The target is the C-terminal domain of maize (Zea mays) glutathione S-transferase 1: NLEEAAMVDVWIEVEANQYTAALNPILFQVLISPMLGGTTDQKVVDENLEKLKKVLEVYEARLTKCKYLAGDFLSLADLNHVSVTLCLFATPYASVLDAYPHVKAWWSGLMERPSVQKVAALMKPSA

The starting binder is an antibody Fv: VH: EVQLVQSGAEVKKPGESLKISCKGSGYTFTKNYMGWVRQMPGKGLEWMGFIDPSDGDTNYAPSFQGQVTISADKSISTAYLQWSSLKASDTAMYYCARQIKYMGRASIVSWGQGTLVTVSS VL: DIQMTQSPSSLSASVGDRVTITCRASQSVSFFLAWYQQKPGKAPKLLIYAAEYPLSGVPSRFSGSGSGTDFTLTISSLQPEDFATYYCQQFDSLPLTFGQGTKVEIK

A model of the two together, with the target as the first chain:
Amino acid sequence: NLEEAAMVDVWIEVEANQYTAALNPILFQVLISPMLGGTTDQKVVDENLEKLKKVLEVYEARLTKCKYLAGDFLSLADLNHVSVTLCLFATPYASVLDAYPHVKAWWSGLMERPSVQKVAALMKPSA
Amino acid sequence: EVQLVQSGAEVKKPGESLKISCKGSGYTFTKNYMGWVRQMPGKGLEWMGFIDPSDGDTNYAPSFQGQVTISADKSISTAYLQWSSLKASDTAMYYCARQIKYMGRASIVSWGQGTLVTVSS
Amino acid sequence: DIQMTQSPSSLSASVGDRVTITCRASQSVSFFLAWYQQKPGKAPKLLIYAAEYPLSGVPSRFSGSGSGTDFTLTISSLQPEDFATYYCQQFDSLPLTFGQGTKVEIK
């Protein structure tokens, strides 16, 4: 219905403009910059880790009330987190999720789905 | 330091075969794709395709499928671009390109110096 | 195939000018866009990775922005060594596709 569709659209925007916006600079500094011959700028990493923690506080509160981000149903708003969060687990900073038990349970539930596991297998680094 | 060193310039006639090479160093050859990019005289850049050197799997841009063969010999960290029968329209600069994997995509991050291929009767 | 359209095709500007080059994708490519600089007779080099991340050693006057379908490369104060052709390229999906290029000339 329109209310559920609007909520999905809201959380898709939160993923893009809040979650991924905080996470991408970390992923670039830790995973990409070294492959391009640069170094990790730890100040950028630390600043964006603090932003990510604030986003995760919002996520934690939301997920105490709903099974998934947009409601009690799985949607694209949840699935859009899969690729970028898998990259987070390739860094030393995945432990940031440990302080947010509902976020962690939400992520674990997503990873138990066969369709998500298939995406994860396709994203494995070749080494 | 990543280096991609290509074989030298070629002058060929239509109908002749050709195999040009690109040797990668300064990184683990099998962990990245090796792509090829064509630049015709005075024109822009065209991605032709790439190979995964770890298993030999290739992907070609549609306009180059069946027109060239991309291959690799991982034992010597070398990729190849090959034509069975050259045409005058194959006259171009050809760059090899190291492509790194990220989020299931592969972007070009390093370029060879280019190999000029001239095909004229 | 995703078509990448650059604007303008060429431009002339004076040293010190602010230069803006745009790139439009025929469908969303998210942030999977790169900018390359190619000087005459040389191989291209990667300038901006993933829409907004300049490589180490790229002068601070170069910046990238945008997501989805519309992207911009900005040179805040053009220098004589910036005389080159600039290409955008999407790497969201295969085949990888380049814009047609923008030639930057110094007046």

The site is a largely helical, nonpolar surface. Light Y49, Y53 and L55 cover target P25, F28, I32 and L36, and light F31 meets target N24. From CDR-H3, heavy Y102, M103 and V109 reach target I32, L36, V84, C87 and M123, while heavy K31 touches the target's C terminus. Binder residues are always marked heavy or light, and numbering is sequential along each chain. All structures and effects described here come from a predictive model rather than measurement, and real binding may differ.

Light F31Y likely leaves the binder neither tighter nor looser than the parent sequence, meaning the best design so far. The CDR-L1 ring still rests on target N24, and its new hydroxyl adds a hydrogen bond to that residue. The bond may only repay the cost of removing water from both partners, and phenylalanine stays.

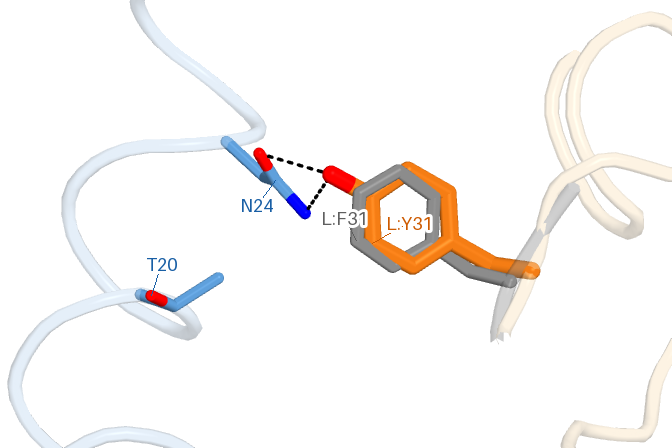
Light F31Y beside target T20 and N24, with the old side chain gray, the new one orange and target residues blue. Only one of the repeated predictions is pictured each time, with dashes for its possible hydrogen bonds; only those that persist from model to model count as bonds in the text.

The predicted effect of light F31R + light Y49H is a large drop in target engagement. In the parent sequence, light F31 contacts target N24, and the framework residue light Y49 lies against target F28, I32 and L36. The candidate cannot be placed reliably, so its contacts are unknown. A smaller, more polar histidine may suit that greasy patch poorly, though the arginine could also be responsible.

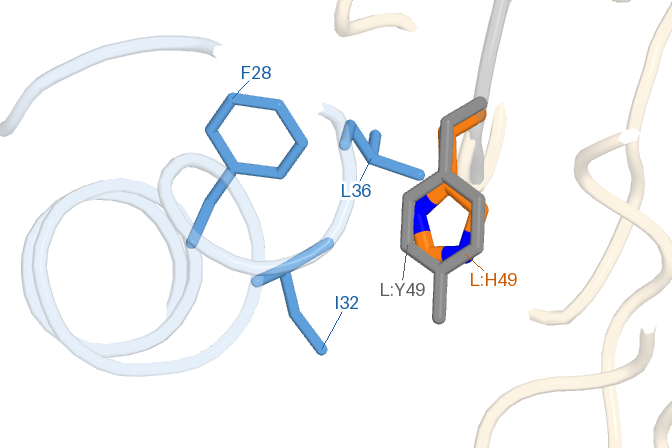
Light Y49H with target F28, I32 and L36.

For heavy Y102P + heavy S107G, the computed call is far worse. Heavy Y102 spans target I32 and C87, whereas proline touches I32 and M35. Heavy position 107 makes no stable contact in either form. The binder shifts, separating heavy M103 from target V84 and light Y49 from target L36. Proline restricts the backbone and glycine frees it, so a reshaped CDR-H3 may compound the loss of the ring.

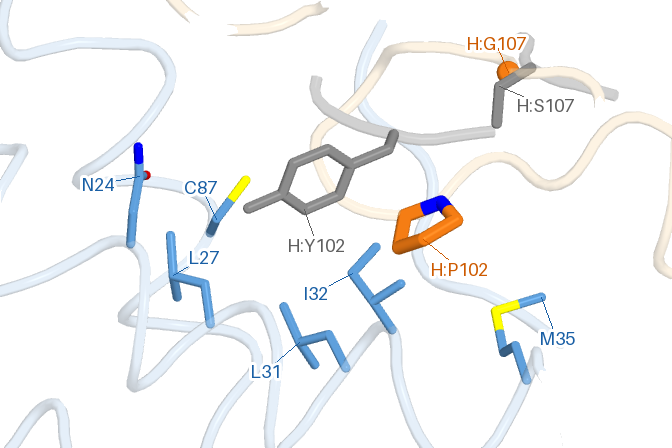
Heavy Y102P + heavy S107G with target residues including I32, M35 and C87.

The heavy T30N + heavy K31W candidate is expected to bind about as tightly as the parent sequence and is not retained. Heavy K31 forms a backbone hydrogen bond to target S126 and leans on A127, while tryptophan only grazes S126. Neither residue at heavy position 30 engages the target steadily. These CDR-H1 contacts with the target's tail therefore seem to contribute little.

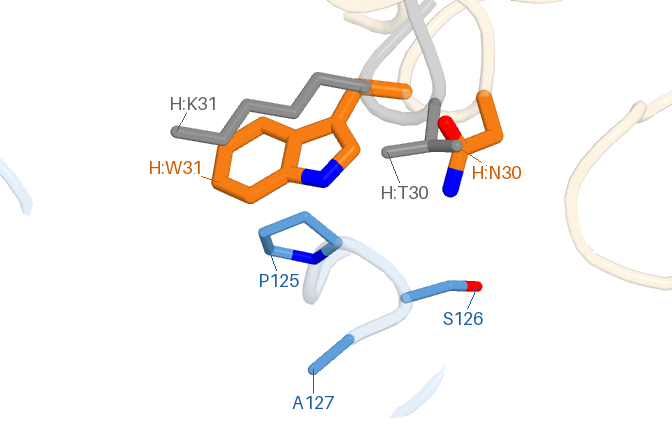
Heavy T30N + heavy K31W near target P125, S126 and A127.

Heavy K101T + heavy Y102F likely makes binding neither tighter nor looser. Heavy K101 only brushes target M35 and S126, whereas threonine lies against target K124 and hydrogen-bonds to its backbone. Phenylalanine keeps the tyrosine's contacts with target I32 and C87 and adds L27, suggesting that the hydroxyl is dispensable. Target K124 also gains a contact with heavy Y33 and a salt bridge with heavy D52, while heavy M103 loses target M123. The added contacts bring no evident net benefit, and the parent sequence stands.

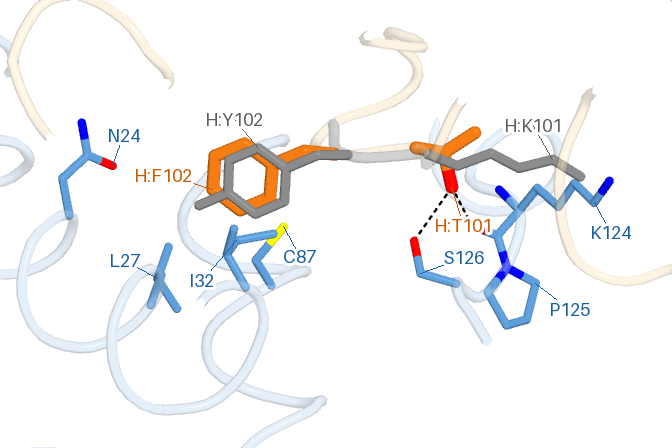
Heavy K101T + heavy Y102F with target residues including L27, I32, C87 and K124.

With light Y49R + light S56F, modelled engagement is greatly reduced. Arginine puts a charge where tyrosine covers target F28, I32 and L36, and phenylalanine adds bulk where serine scarcely reaches target G38. No dependable binding mode emerges. The cost of burying a charge in a nonpolar patch is a plausible cause, but the two mutations are not separated.

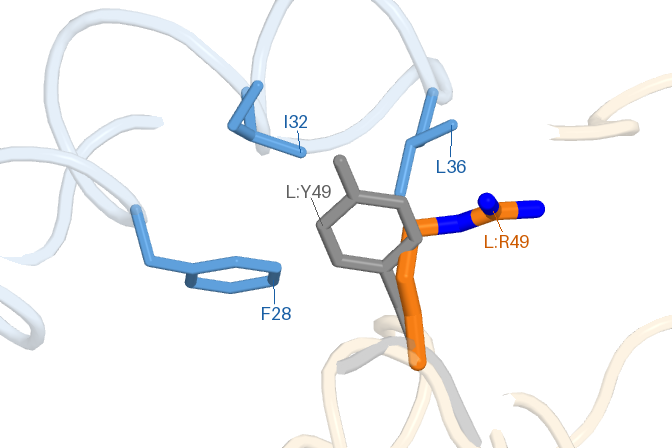
Light Y49R, overlaid on the pose of the parent sequence, with target F28, I32 and L36.

For light Y49F, the predicted call is better, and this candidate becomes the parent sequence. The ring stays on target F28 and I32 but no longer reaches L36, so the contacts alone do not explain the gain. Only the hydroxyl is removed, which suggests that this hydrophobic surface prefers a ring with no polar group to desolvate.

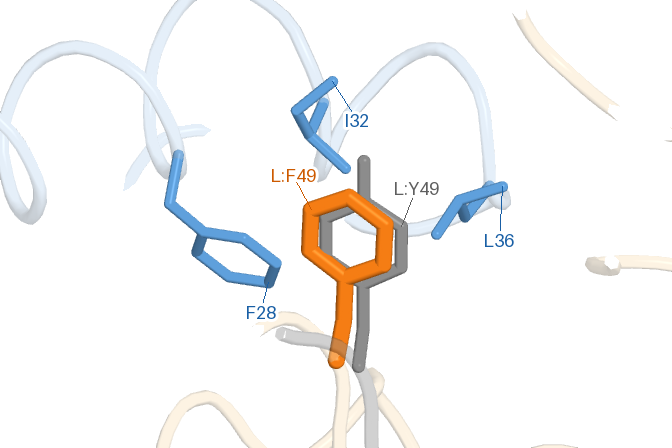
Light Y49F with target F28, I32 and L36.

The light F49L + light Y53D candidate is predicted to bind far less tightly than the new parent sequence. It removes two rings, light F49 on target F28 and I32, and light Y53 on target N24, P25 and F28, and its position on the target is uncertain. Leucine is nonpolar but lacks a flat face, and aspartate is short and charged, so either could weaken the packing around target F28.

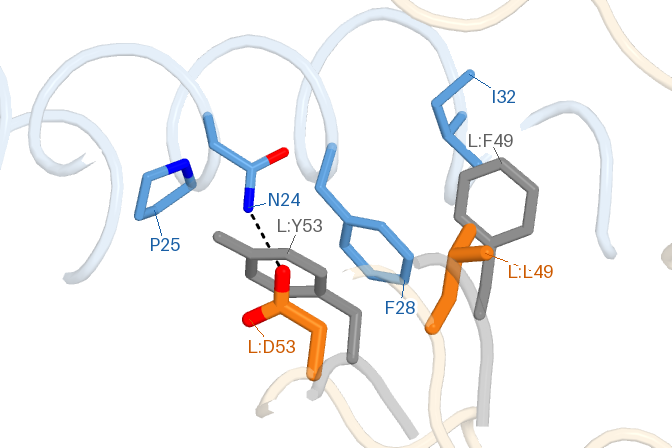
Light F49L + light Y53D with target N24, P25, F28 and I32.

Heavy Y102L + light F49G likely makes the binder much looser. In the parent sequence both rings touch target I32, one from each chain. Leucine shrinks one side chain and glycine removes the other, and the complex has no well-defined arrangement. Uncovering target I32 and F28 may be the cause, although the share of each mutation is unknown.

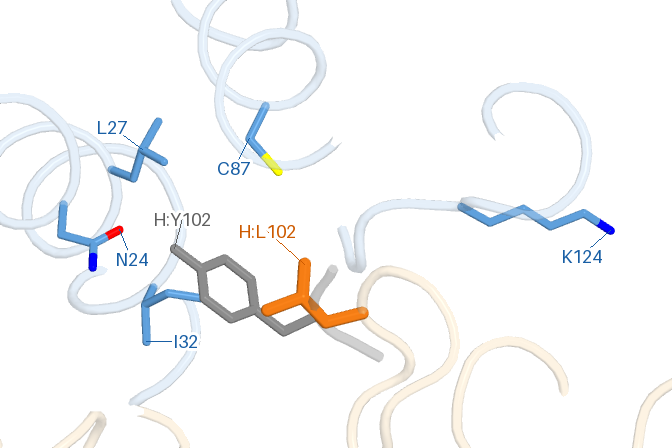
Heavy Y102L, overlaid on the pose of the parent sequence, with target residues including L27, I32 and C87.

The computed effect of heavy I100S + light Y53M is sharply reduced engagement. Heavy I100 ordinarily sits against target M35, and light Y53 against target N24, P25 and F28; their replacements cannot be located with confidence. Serine gives up nonpolar surface, and a flexible methionine may be a poor substitute for a rigid ring against proline and phenylalanine.

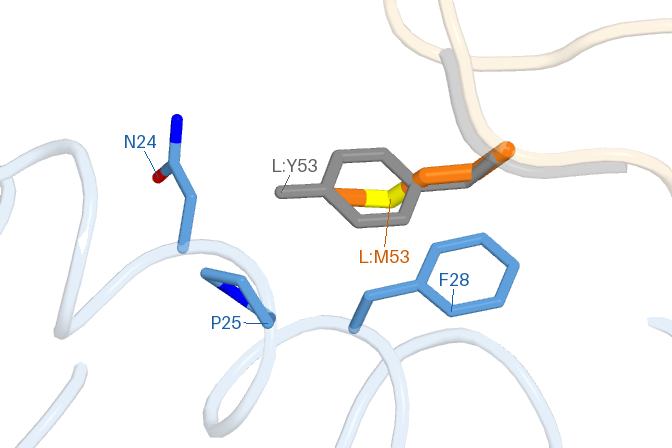
Light Y53M with target N24, P25 and F28.

For heavy M103Y + light Y53F, the modelled call is better, and both mutations enter the parent sequence. Heavy Y103 keeps the methionine's contacts with target V84 and C87, adds L27 and S83, and hydrogen-bonds to N24. Light F53 preserves the contacts with target N24, P25 and F28, and heavy I100 now also reaches target I32. The new tyrosine appears to fill its site more fully while giving its hydroxyl a partner, but neither mutation is tested alone.

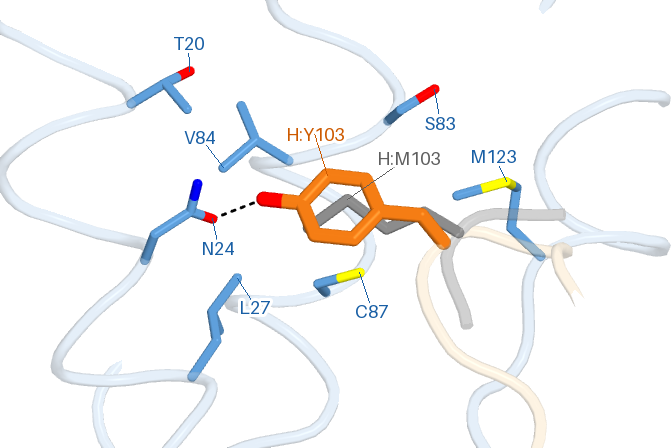
Heavy M103Y with target residues including N24, L27, S83, V84 and C87.

The heavy I100W + light F53V candidate is expected to bind much more weakly than the parent sequence. Tryptophan may be too large for the space isoleucine fills against target I32 and M35, and valine may be too short to span target N24, P25 and F28. Without a trustworthy structure for the candidate, both explanations remain open.

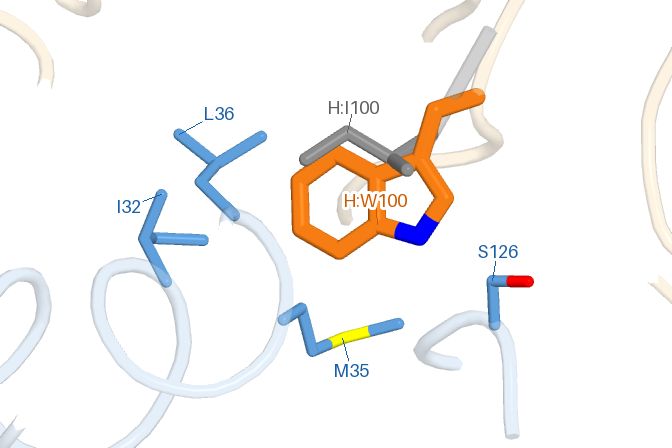
Heavy I100W with target I32, M35, L36 and S126.

Heavy A106V + light L55S likely makes the binder tighter, and both mutations are carried forward. Heavy position 106 has no persistent target contact before or after. Serine nearly gives up the leucine's contact with target L36, which the framework residue light L46 now meets. The contacts do not clearly explain the gain; repacking around target L36 or a steadier CDR-H3 could contribute.

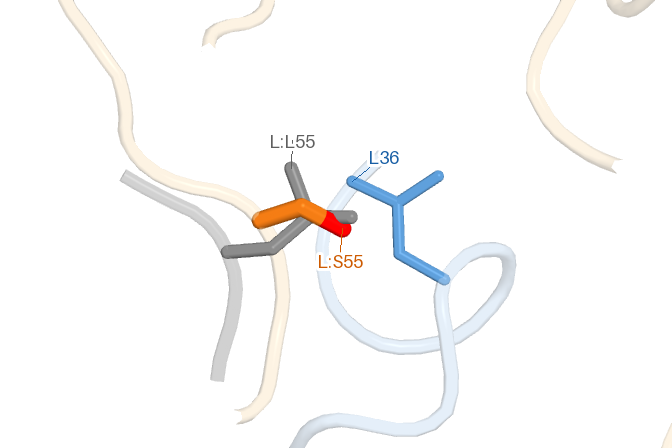
Light L55S with target L36.

With light F31L, predicted engagement falls far below that of the parent sequence. Phenylalanine lies against target N24, whereas leucine hardly reaches it. Since tyrosine is tolerated here in the starting design, this position appears to need the reach or flat face of an aromatic ring, beyond hydrophobicity alone.

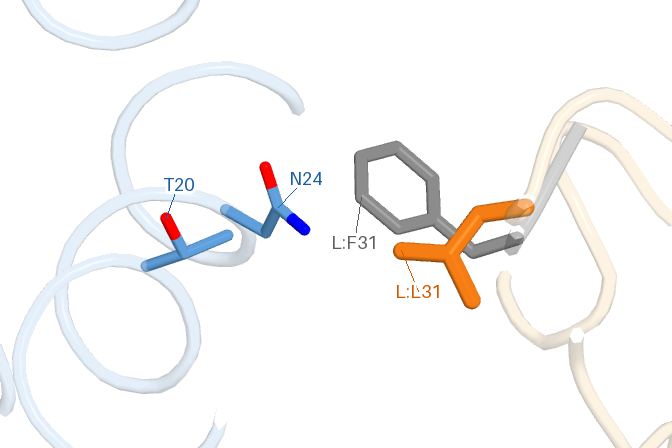
Light F31L with target T20 and N24.

The best design carries heavy M103Y + heavy A106V + light Y49F + light Y53F + light L55S: VH: EVQLVQSGAEVKKPGESLKISCKGSGYTFTKNYMGWVRQMPGKGLEWMGFIDPSDGDTNYAPSFQGQVTISADKSISTAYLQWSSLKASDTAMYYCARQIKYYGRVSIVSWGQGTLVTVSS VL: DIQMTQSPSSLSASVGDRVTITCRASQSVSFFLAWYQQKPGKAPKLLIFAAEFPSSGVPSRFSGSGSGTDFTLTISSLQPEDFATYYCQQFDSLPLTFGQGTKVEIK

It is predicted to bind far better than the starting design, and its interface is modelled with confidence.

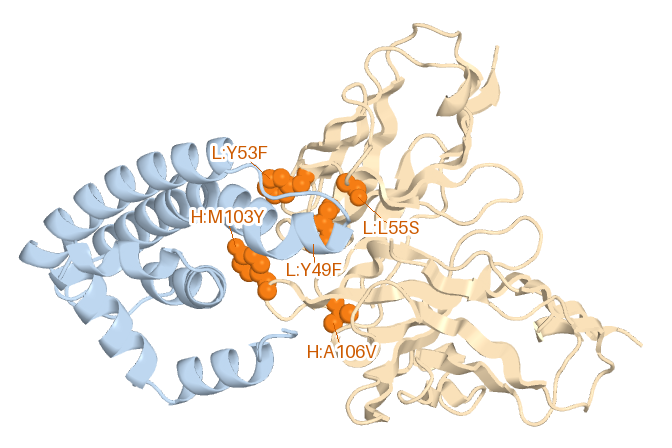
The final complex, with the target pale blue, the binder pale orange and side chains that differ from the start as orange spheres.

The predictions favor aromatic coverage of the target surface from N24 to L36. Phenylalanine suits light 49, over target F28 and I32, and either phenylalanine or tyrosine serves at light 31, light 53 and heavy 102. The best design also has tyrosine at heavy 103, linking target N24 with L27, S83, V84 and C87. Medium-sized aliphatic residues complete the core, with heavy I100 on target I32 and M35, and heavy V109 and light L46 on target L36. Heavy R98 and heavy K101 add hydrogen bonds to the target backbone at M35 and K124, respectively. Heavy 30 and 31 tolerate change, and light 55 can be small, at least alongside heavy V106.

The predictions disfavor leucine at light 31. On the less direct evidence of paired mutations, they also disfavor charged or nonaromatic replacements for the interface rings, histidine at light 49, a much smaller or larger residue at heavy 100, and proline with glycine in CDR-H3. An extra hydrogen bond or salt bridge does not by itself ensure tighter predicted binding.